# Mutations at the interface of a minibinder and a zinc-ribbon protein

The starting design is a three-helix minibinder of 63 residues, modelled against a mostly helical patch of a zinc-ribbon domain-containing protein from Mucilaginibacter.

Target sequence: METVTPGNANYIITHYMGLLTEPEMIALKHHRHSLKLREMPDSEIRTKIYLRNQWLTDEPEILAQLEEGYVKFILNCAERILKEQPNEVFFNWCPKCGKLARTPQAKQCRFCGYDWHEQATSDSTLR

Starting binder: NFSTEELEEMAREMKYVLRVQWEKRGGERAGERLREAFREEFPDEIDAFRRLKREIRRLLAAQ

Structure prediction before any mutation:
């Protein structure tokens, strides 16, 4: 695999979140909670709650991961995971059209409709 | 440890966050699909609010 795309990176973040390091997980949560709270008035008590639970962070080293934006962040996470733990990630490519299924467990392509329930069963048995 | 007053302030803030965000997503007019999506979007905040309420009840019962 020569290049990780934003789609492949999002697939990894969604389904293999347990492979993130602690700093990566904290950065991801910080990004997601920041988006959820955008446009709300500032609140000191809310900030304390969110920092205490590590739903937000003020750690500069962790925040630095997000400096180039969210898309670059998830690409970096995915590249690290695929370099260090390649056998932990299953890319569920559609056997007909070659596009990535929605989940590692899907048995039907969301793009072309091809159904591979029987192929997946046979492959599982052989392994 | 937090006092009862501190816990109540925290619970009010979590309730406020959830109320504001729920209203932005339709509030009373939201169907089941939107309610489920909201619970999946704010699991941390919902869980924290429930835990805060339980702890407040525990402290008050011990008085």
């Amino acid at each position: 695999m020569e290049t990780v795309t934003p789609g492949n990176a999002n697939y990894i973040i969604t389904h293999y979140m347990g492979l993130l390091t602690e700093p990566e997980m904290i950065a991801l949560k910080h990004h997601r909670h920041s988006l959820k709270l955008r446009e709300m008035p500032d609140s000191e008590i809310r900030t304390k709650i969110y920092l205490r639970n590590q739903w937000l962070t003020d750690e500069p080293e962790i925040l630095a991961q997000l400096e180039e934006g969210y898309v670059k962040f998830i690409l970096n996470c995915a590249e690290r995971i695929l370099k260090e733990q390649p056998n932990e990630v299953f890319f569920n490519w559609c056997p007909k059209c070659g596009k990535l299924a929605r989940t590692p467990q899907a048995k039907q392509c969301r793009f072309c409709g091809y159904d591979w329930h029987e192929q997946a069963t046979s492959d599982s048995t052989l392994r | 440890n937090f006092s009862t007053e501190e816990l109540e302030e925290m619970a009010r803030e979590m309730k406020y966050v959830l109320r504001v965000q729920w209203e932005k997503r339709g509030g009373e007019r939201a169907g089941e699909r939107l309610r489920e999506a909201f619970r999946e979007e704010f699991p941390d905040e919902i869980d924290a609010f429930r835990r805060l309420k339980r702890e407040i009840r525990r402290l008050l019962a011990a008085q």

The binder's first helix lays Met10, Met14, Tyr16, Val17 and Val20 across a surface formed by target Met40, Ile45, Arg46, Ile49 and Tyr50. From its third helix, Asp44 and Glu45 make polar contacts with target His33, Lys36 and Tyr50. All structures and binding effects here are computed and await experimental confirmation. Each round mutates the incumbent, the best design so far.

## Gln21→Phe + Arg51→Gln

Binder Gln21 hydrogen-bonds to the backbone of target Lys36, while Arg51 grazes target Asn53. With both mutations, the predicted association seems to deteriorate. Phe21 rests against target Lys36 and Met40, but Gln51 finds no lasting partner and binder Glu45 loses its hydrogen bond to target Tyr50, which may explain the decline.

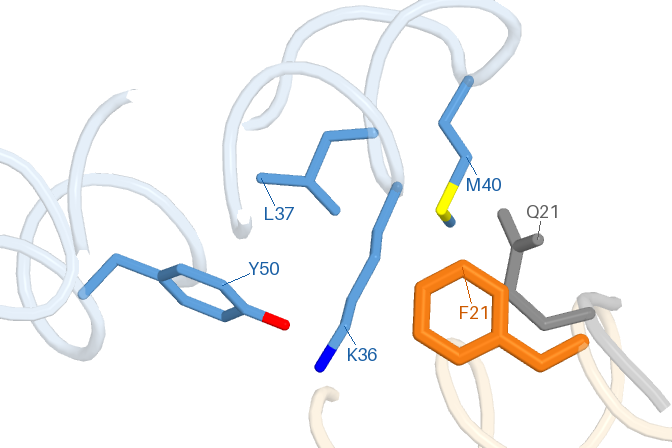
Gln21→Phe beside target Lys36 and Met40, with the old side chain gray, the new one orange and target residues blue. Throughout, dashed lines are the polar contacts of just the one model drawn; a bond that most other predictions lack is treated as absent in the text.

## Gln21→Phe + Ala48→Gly

The same replacement of Gln21 now accompanies trimming of Ala48, which lies against target Trp55. With these in place, the binder is predicted to outperform the incumbent, and both mutations are carried forward. Phe21 meets target Lys36, Glu39 and Met40, and binder Lys24 and Arg25 also engage Glu39. Gly48 hardly reaches Trp55, which binder Met14 now contacts in place of target Tyr50. Removing a methyl group may let the helices settle differently, although neither mutation is tested alone.

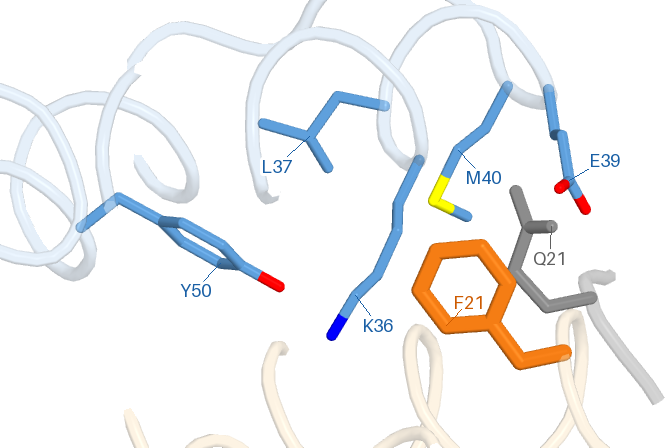
Gln21→Phe beside target Lys36, Glu39 and Met40.

## Glu13→Asp + Glu45→Leu

Binder Glu13 lies along target Ile45, Arg46 and Ile49; Glu45 hydrogen-bonds to target His33 and Tyr50 and forms a salt bridge with Lys36. The predicted effect of changing both is a far looser hold. No reliable bound arrangement emerges. Leucine cannot replace those polar bonds and aspartate has less reach, so either could be responsible.

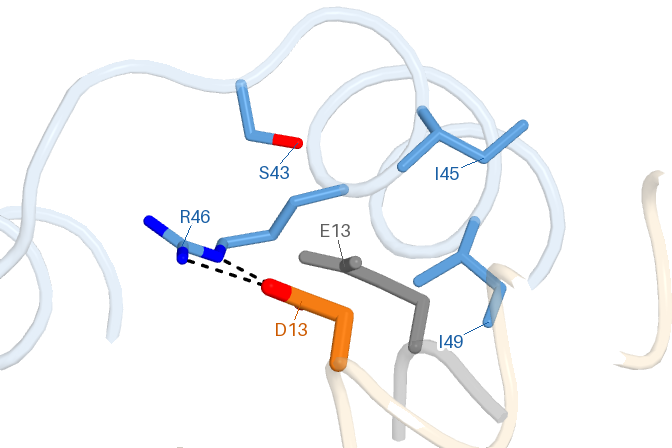
Glu13→Asp beside target Ile45, Arg46 and Ile49.

## Asp44→Met + Leu52→Ala

In the third helix, Asp44 pairs with target Lys29, hydrogen-bonds to His33 and touches Trp55, while binder Leu52 brushes target Arg52. If these mutations are made, binding is expected to be much poorer. Met44 keeps the same neighbours without the polar bonds, a plausible cost. Ala52 makes no stable target contact and may also support the binder's fold less well.

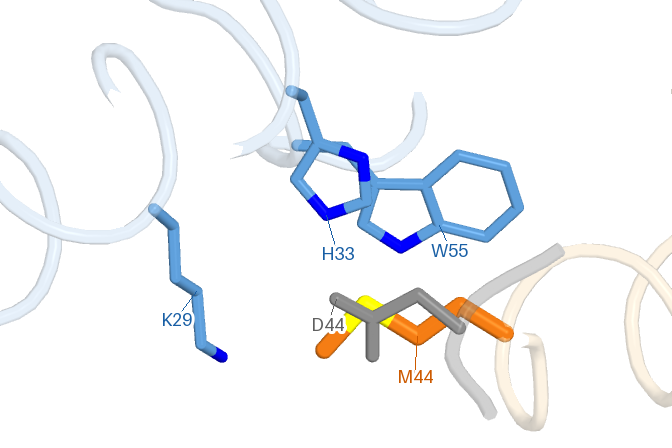
Asp44→Met beside target Lys29, His33 and Trp55.

## Met14→Leu + Asp44→Trp

This round changes Met14, which touches target Ile49 and Trp55, and again removes the carboxylate facing target Lys29 and His33. Computed binding strength seems far lower than for the incumbent. Leu14 retains both neighbours, and Trp44 reaches additionally to target Met17 and Arg32. The wider contact apparently cannot repay the lost salt bridge and hydrogen bond.

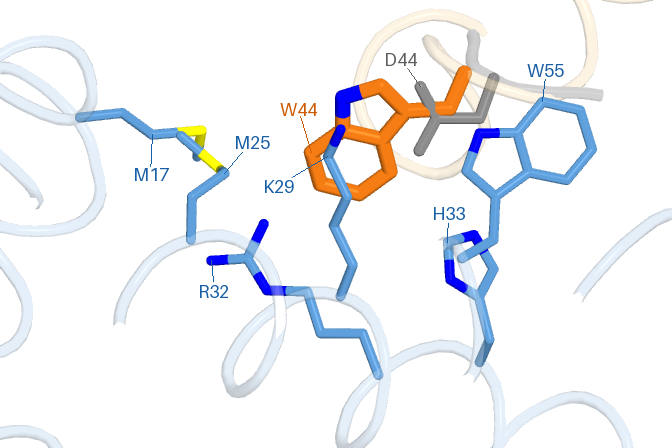
Asp44→Trp among target Met17, Lys29, Arg32, His33 and Trp55.

## Glu9→Ala + Phe21→Gln

In the first helix, Glu9 leans on target Ile45, and Phe21 on target Lys36, Glu39 and Met40. In the model, the variant probably binds about as strongly as the incumbent, which is retained. Both new side chains only skim the target, and binder Lys24 and Arg25 release target Glu39. Those contacts therefore look dispensable, hinting that Gly48 matters to the earlier gain.

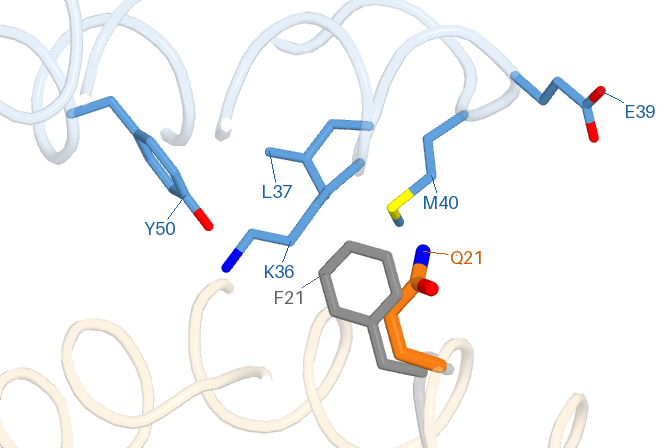
Phe21→Gln beside target Lys36, Leu37, Glu39 and Met40.

## Val17→Ile + Gly48→Phe

Binder Val17 sits against target Met40 and Arg46, while Gly48 scarcely meets target Trp55. With both enlarged, the modelled association seems to weaken. Ile17 keeps the same partners; Phe48 contacts target Ile49, Asn53 and Trp55, and binder Met14 loses Trp55. The ring may crowd out useful packing, though a cost from Ile17 cannot be excluded.

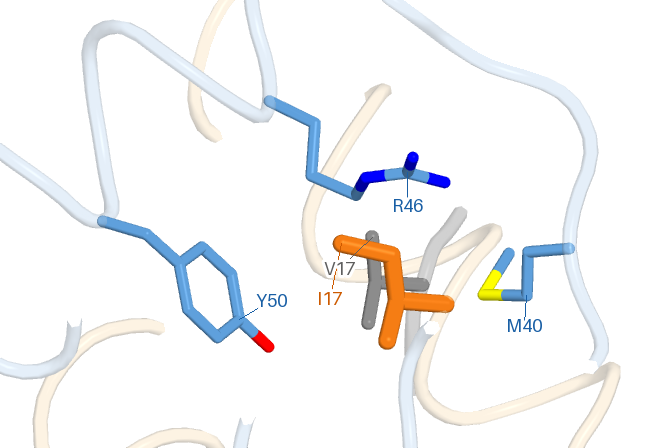
Val17→Ile beside target Met40, Arg46 and Tyr50.

## Glu13→Val + Glu41→Asp

Binder Glu13 spans target Ile45, Arg46 and Ile49. Glu41, in the second helix, makes a backbone hydrogen bond to target Lys36 and lies near the like-charged target Glu39. With these mutations in place, the binder is predicted to underperform the incumbent by a wide margin. Its placement is uncertain. As with aspartate, valine at position 13 may lack the necessary length, but Asp41 could also contribute.

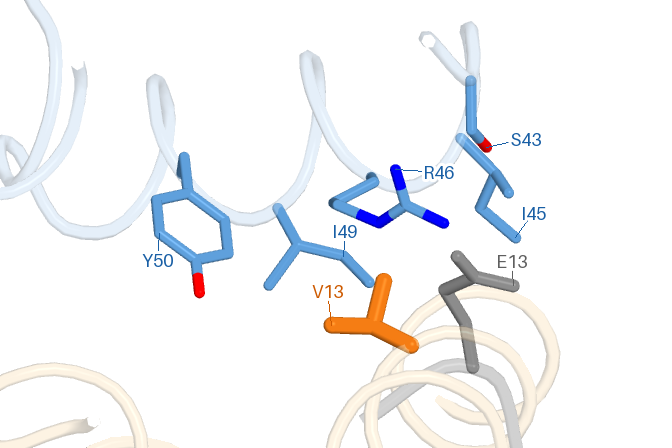
Glu13→Val overlaid on the incumbent's pose, beside target Ile45, Arg46 and Ile49.

## Lys24→Glu + Glu45→Pro

Binder Lys24 touches target Glu39, and Glu45 links target His33, Lys36 and Tyr50. The computed effect on the binder's hold is a marked loosening, with no dependable pose. Proline removes the carboxylate and may distort the third helix, while Glu24 could repel target Glu39.

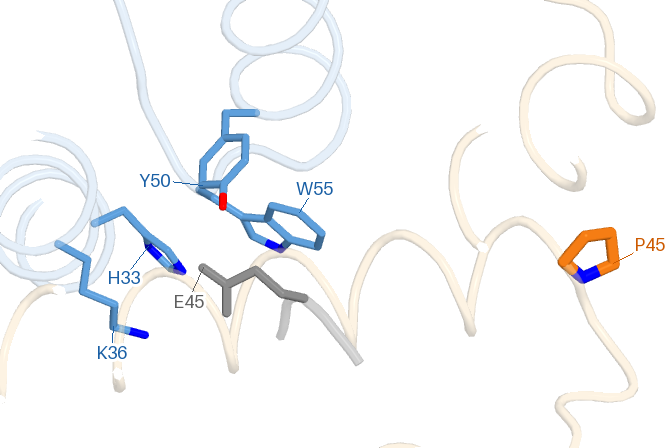
Glu45→Pro overlaid on the incumbent's pose, beside target His33, Lys36 and Tyr50.

## Lys24→Gly + Asp44→Lys

Here Lys24 loses the side chain that meets target Glu39, and Asp44, the partner of target Lys29, reverses its charge. If both changes are made, predicted binding is likely to be far poorer. The complex cannot be modelled with confidence. Repulsion between Lys44 and target Lys29 is plausible, and glycine may also destabilise the first helix.

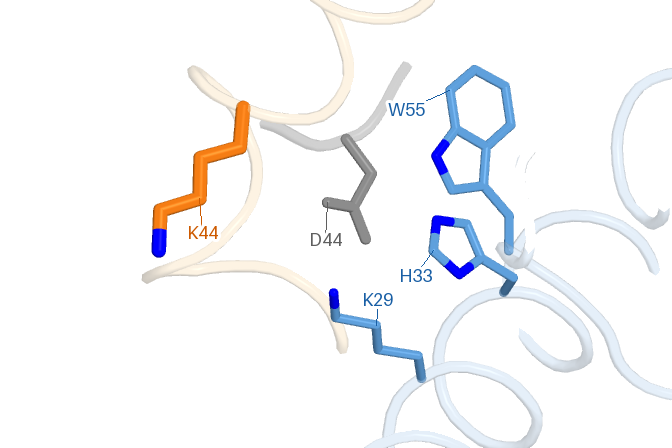
Asp44→Lys beside target Lys29, His33 and Trp55.

## Asp44→Leu + Glu45→Val

Together, these adjacent binder acids bond to target Lys29, His33, Lys36 and Tyr50. Predicted binding strength for the hydrophobic variant seems much lower than for the incumbent. It finds no convincing position, presumably because neither new side chain can satisfy these polar partners.

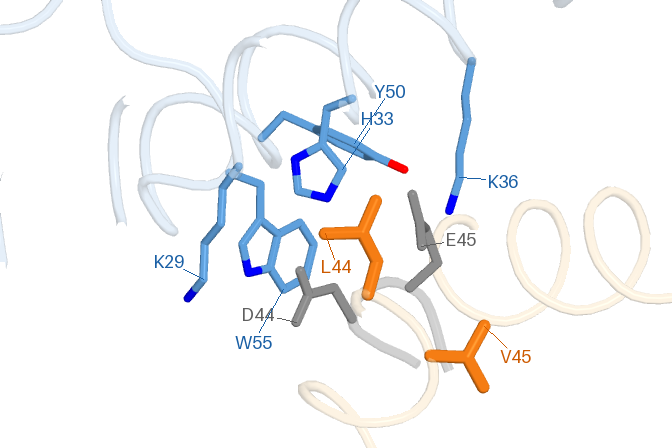
Asp44→Leu + Glu45→Val beside target Lys29, His33, Lys36 and Tyr50.

## Phe2→Ile + Glu45→Asp

Phe2, in the binder's opening loop, rests on target Arg52, while Glu45 reaches target His33, Lys36 and Tyr50. By prediction, this variant probably binds far less strongly. Its contacts cannot be assigned reliably. Since aspartate preserves the charge, length may matter at position 45, unless the branched Ile2 is responsible.

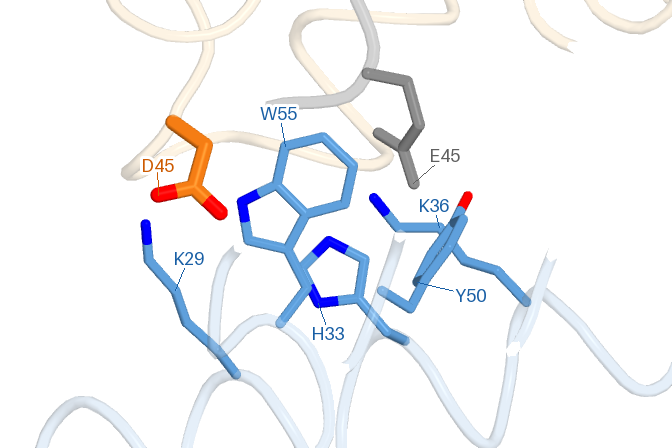
Glu45→Asp overlaid on the incumbent's pose, beside target His33, Lys36 and Tyr50.

## Phe2→Pro + Glu9→Arg

Binder Phe2 and Glu9 contact target Arg52 and Ile45, respectively. With both replaced, the computed association seems to deteriorate sharply, leaving no trustworthy arrangement. Proline may constrain the loop, and Arg9 adds positive charge facing a surface that already carries arginines.

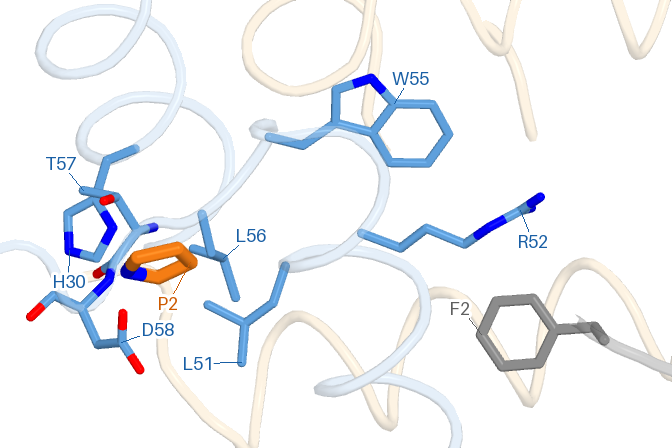
Phe2→Pro overlaid on the incumbent's pose, with target Leu51, Arg52 and Trp55.

## Phe2→Leu + Met14→Leu

Leucine replaces both Phe2, against target Arg52, and Met14, against target Ile49 and Trp55. With these in place, the binder is predicted to outperform the incumbent, and both are carried forward. Each leucine keeps its predecessor's partners, while binder Lys24 leaves target Glu39, so the contacts do not explain the gain. Leu14 is evidently tolerated here, which points to Trp44 as the likelier liability in their earlier pairing.

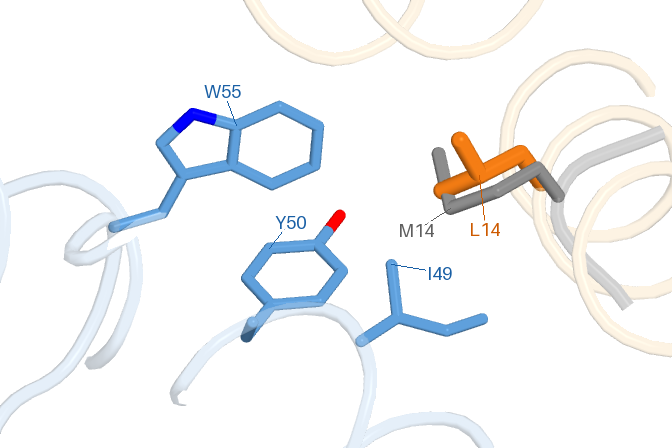
Met14→Leu beside target Ile49, Tyr50 and Trp55.

## Asn1→Ser + Trp22→Phe

Neither Asn1, at the binder's tip, nor Trp22, in its first helix, touches the target consistently. The predicted effect of the change is a much looser hold, without a well-defined pose. Interface contacts offer no explanation; Trp22 may support the binder's own fold.

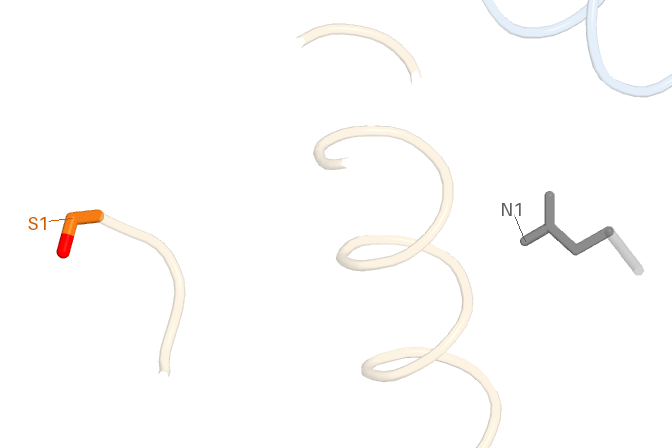
Asn1→Ser overlaid on the incumbent's pose, with no target residue near enough to draw.

## Glu9→Ala + Leu59→Ala

Binder Glu9 lies against target Ile45, whereas Leu59, late in the third helix, has no regular target partner. If both become alanine, binding is expected to be comparable, and the incumbent stays. Ala9 only grazes Ile45, Ala59 remains uninvolved, and binder Glu55 gains a salt bridge to target Arg52. Glu9 again appears dispensable.

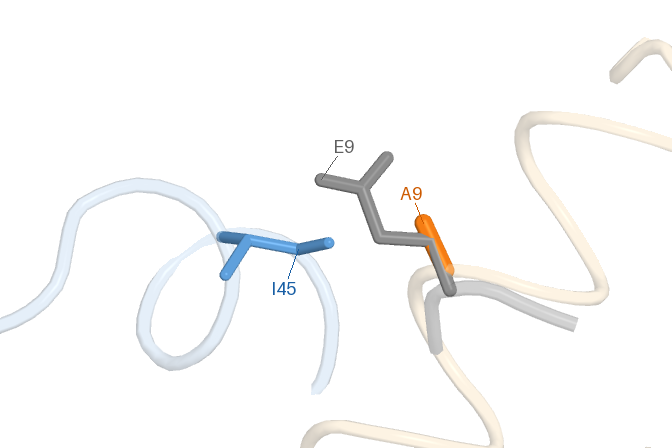
Glu9→Ala beside target Ile45.

## Phe2→Leu + Met14→Leu + Gln21→Phe + Ala48→Gly

The best design overall carries these four mutations. It is predicted to bind far better than the starting design, with a confidently modelled interface.

Final binder: NLSTEELEEMARELKYVLRVFWEKRGGERAGERLREAFREEFPDEIDGFRRLKREIRRLLAAQ

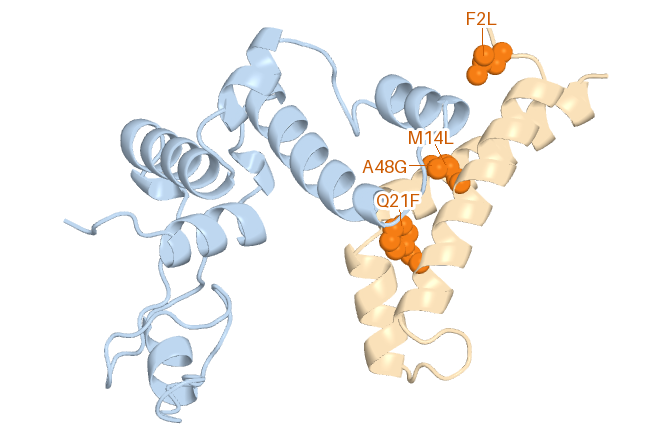
The final complex, with the target pale blue, the binder pale orange and side chains that differ from the start as orange spheres.

The predictions favor a binder that joins an acidic anchor to a largely hydrophobic helix face. Asp44 and Glu45 supply the anchor, bonding to target Lys29, His33, Lys36 and Tyr50. On the first helix, Met10, Leu14, Tyr16, Val17, Val20 and Phe21 cover target Met40, Ile49 and Trp55, while the long, acidic Glu13 pairs with target Arg46. Leucines at binder positions 2 and 14 are favored together, as is a design with glycine at 48; alanine at 9 and glutamine at 21 appear tolerated.

The predictions argue against replacing binder Glu13, Asp44 or Glu45, since every variant that does so fares far worse. They also counsel caution over bulk at 48, isoleucine or proline at 2, arginine at 9, and changes at 1 or 22. Because the mutations come in pairs, each single-position preference remains an inference.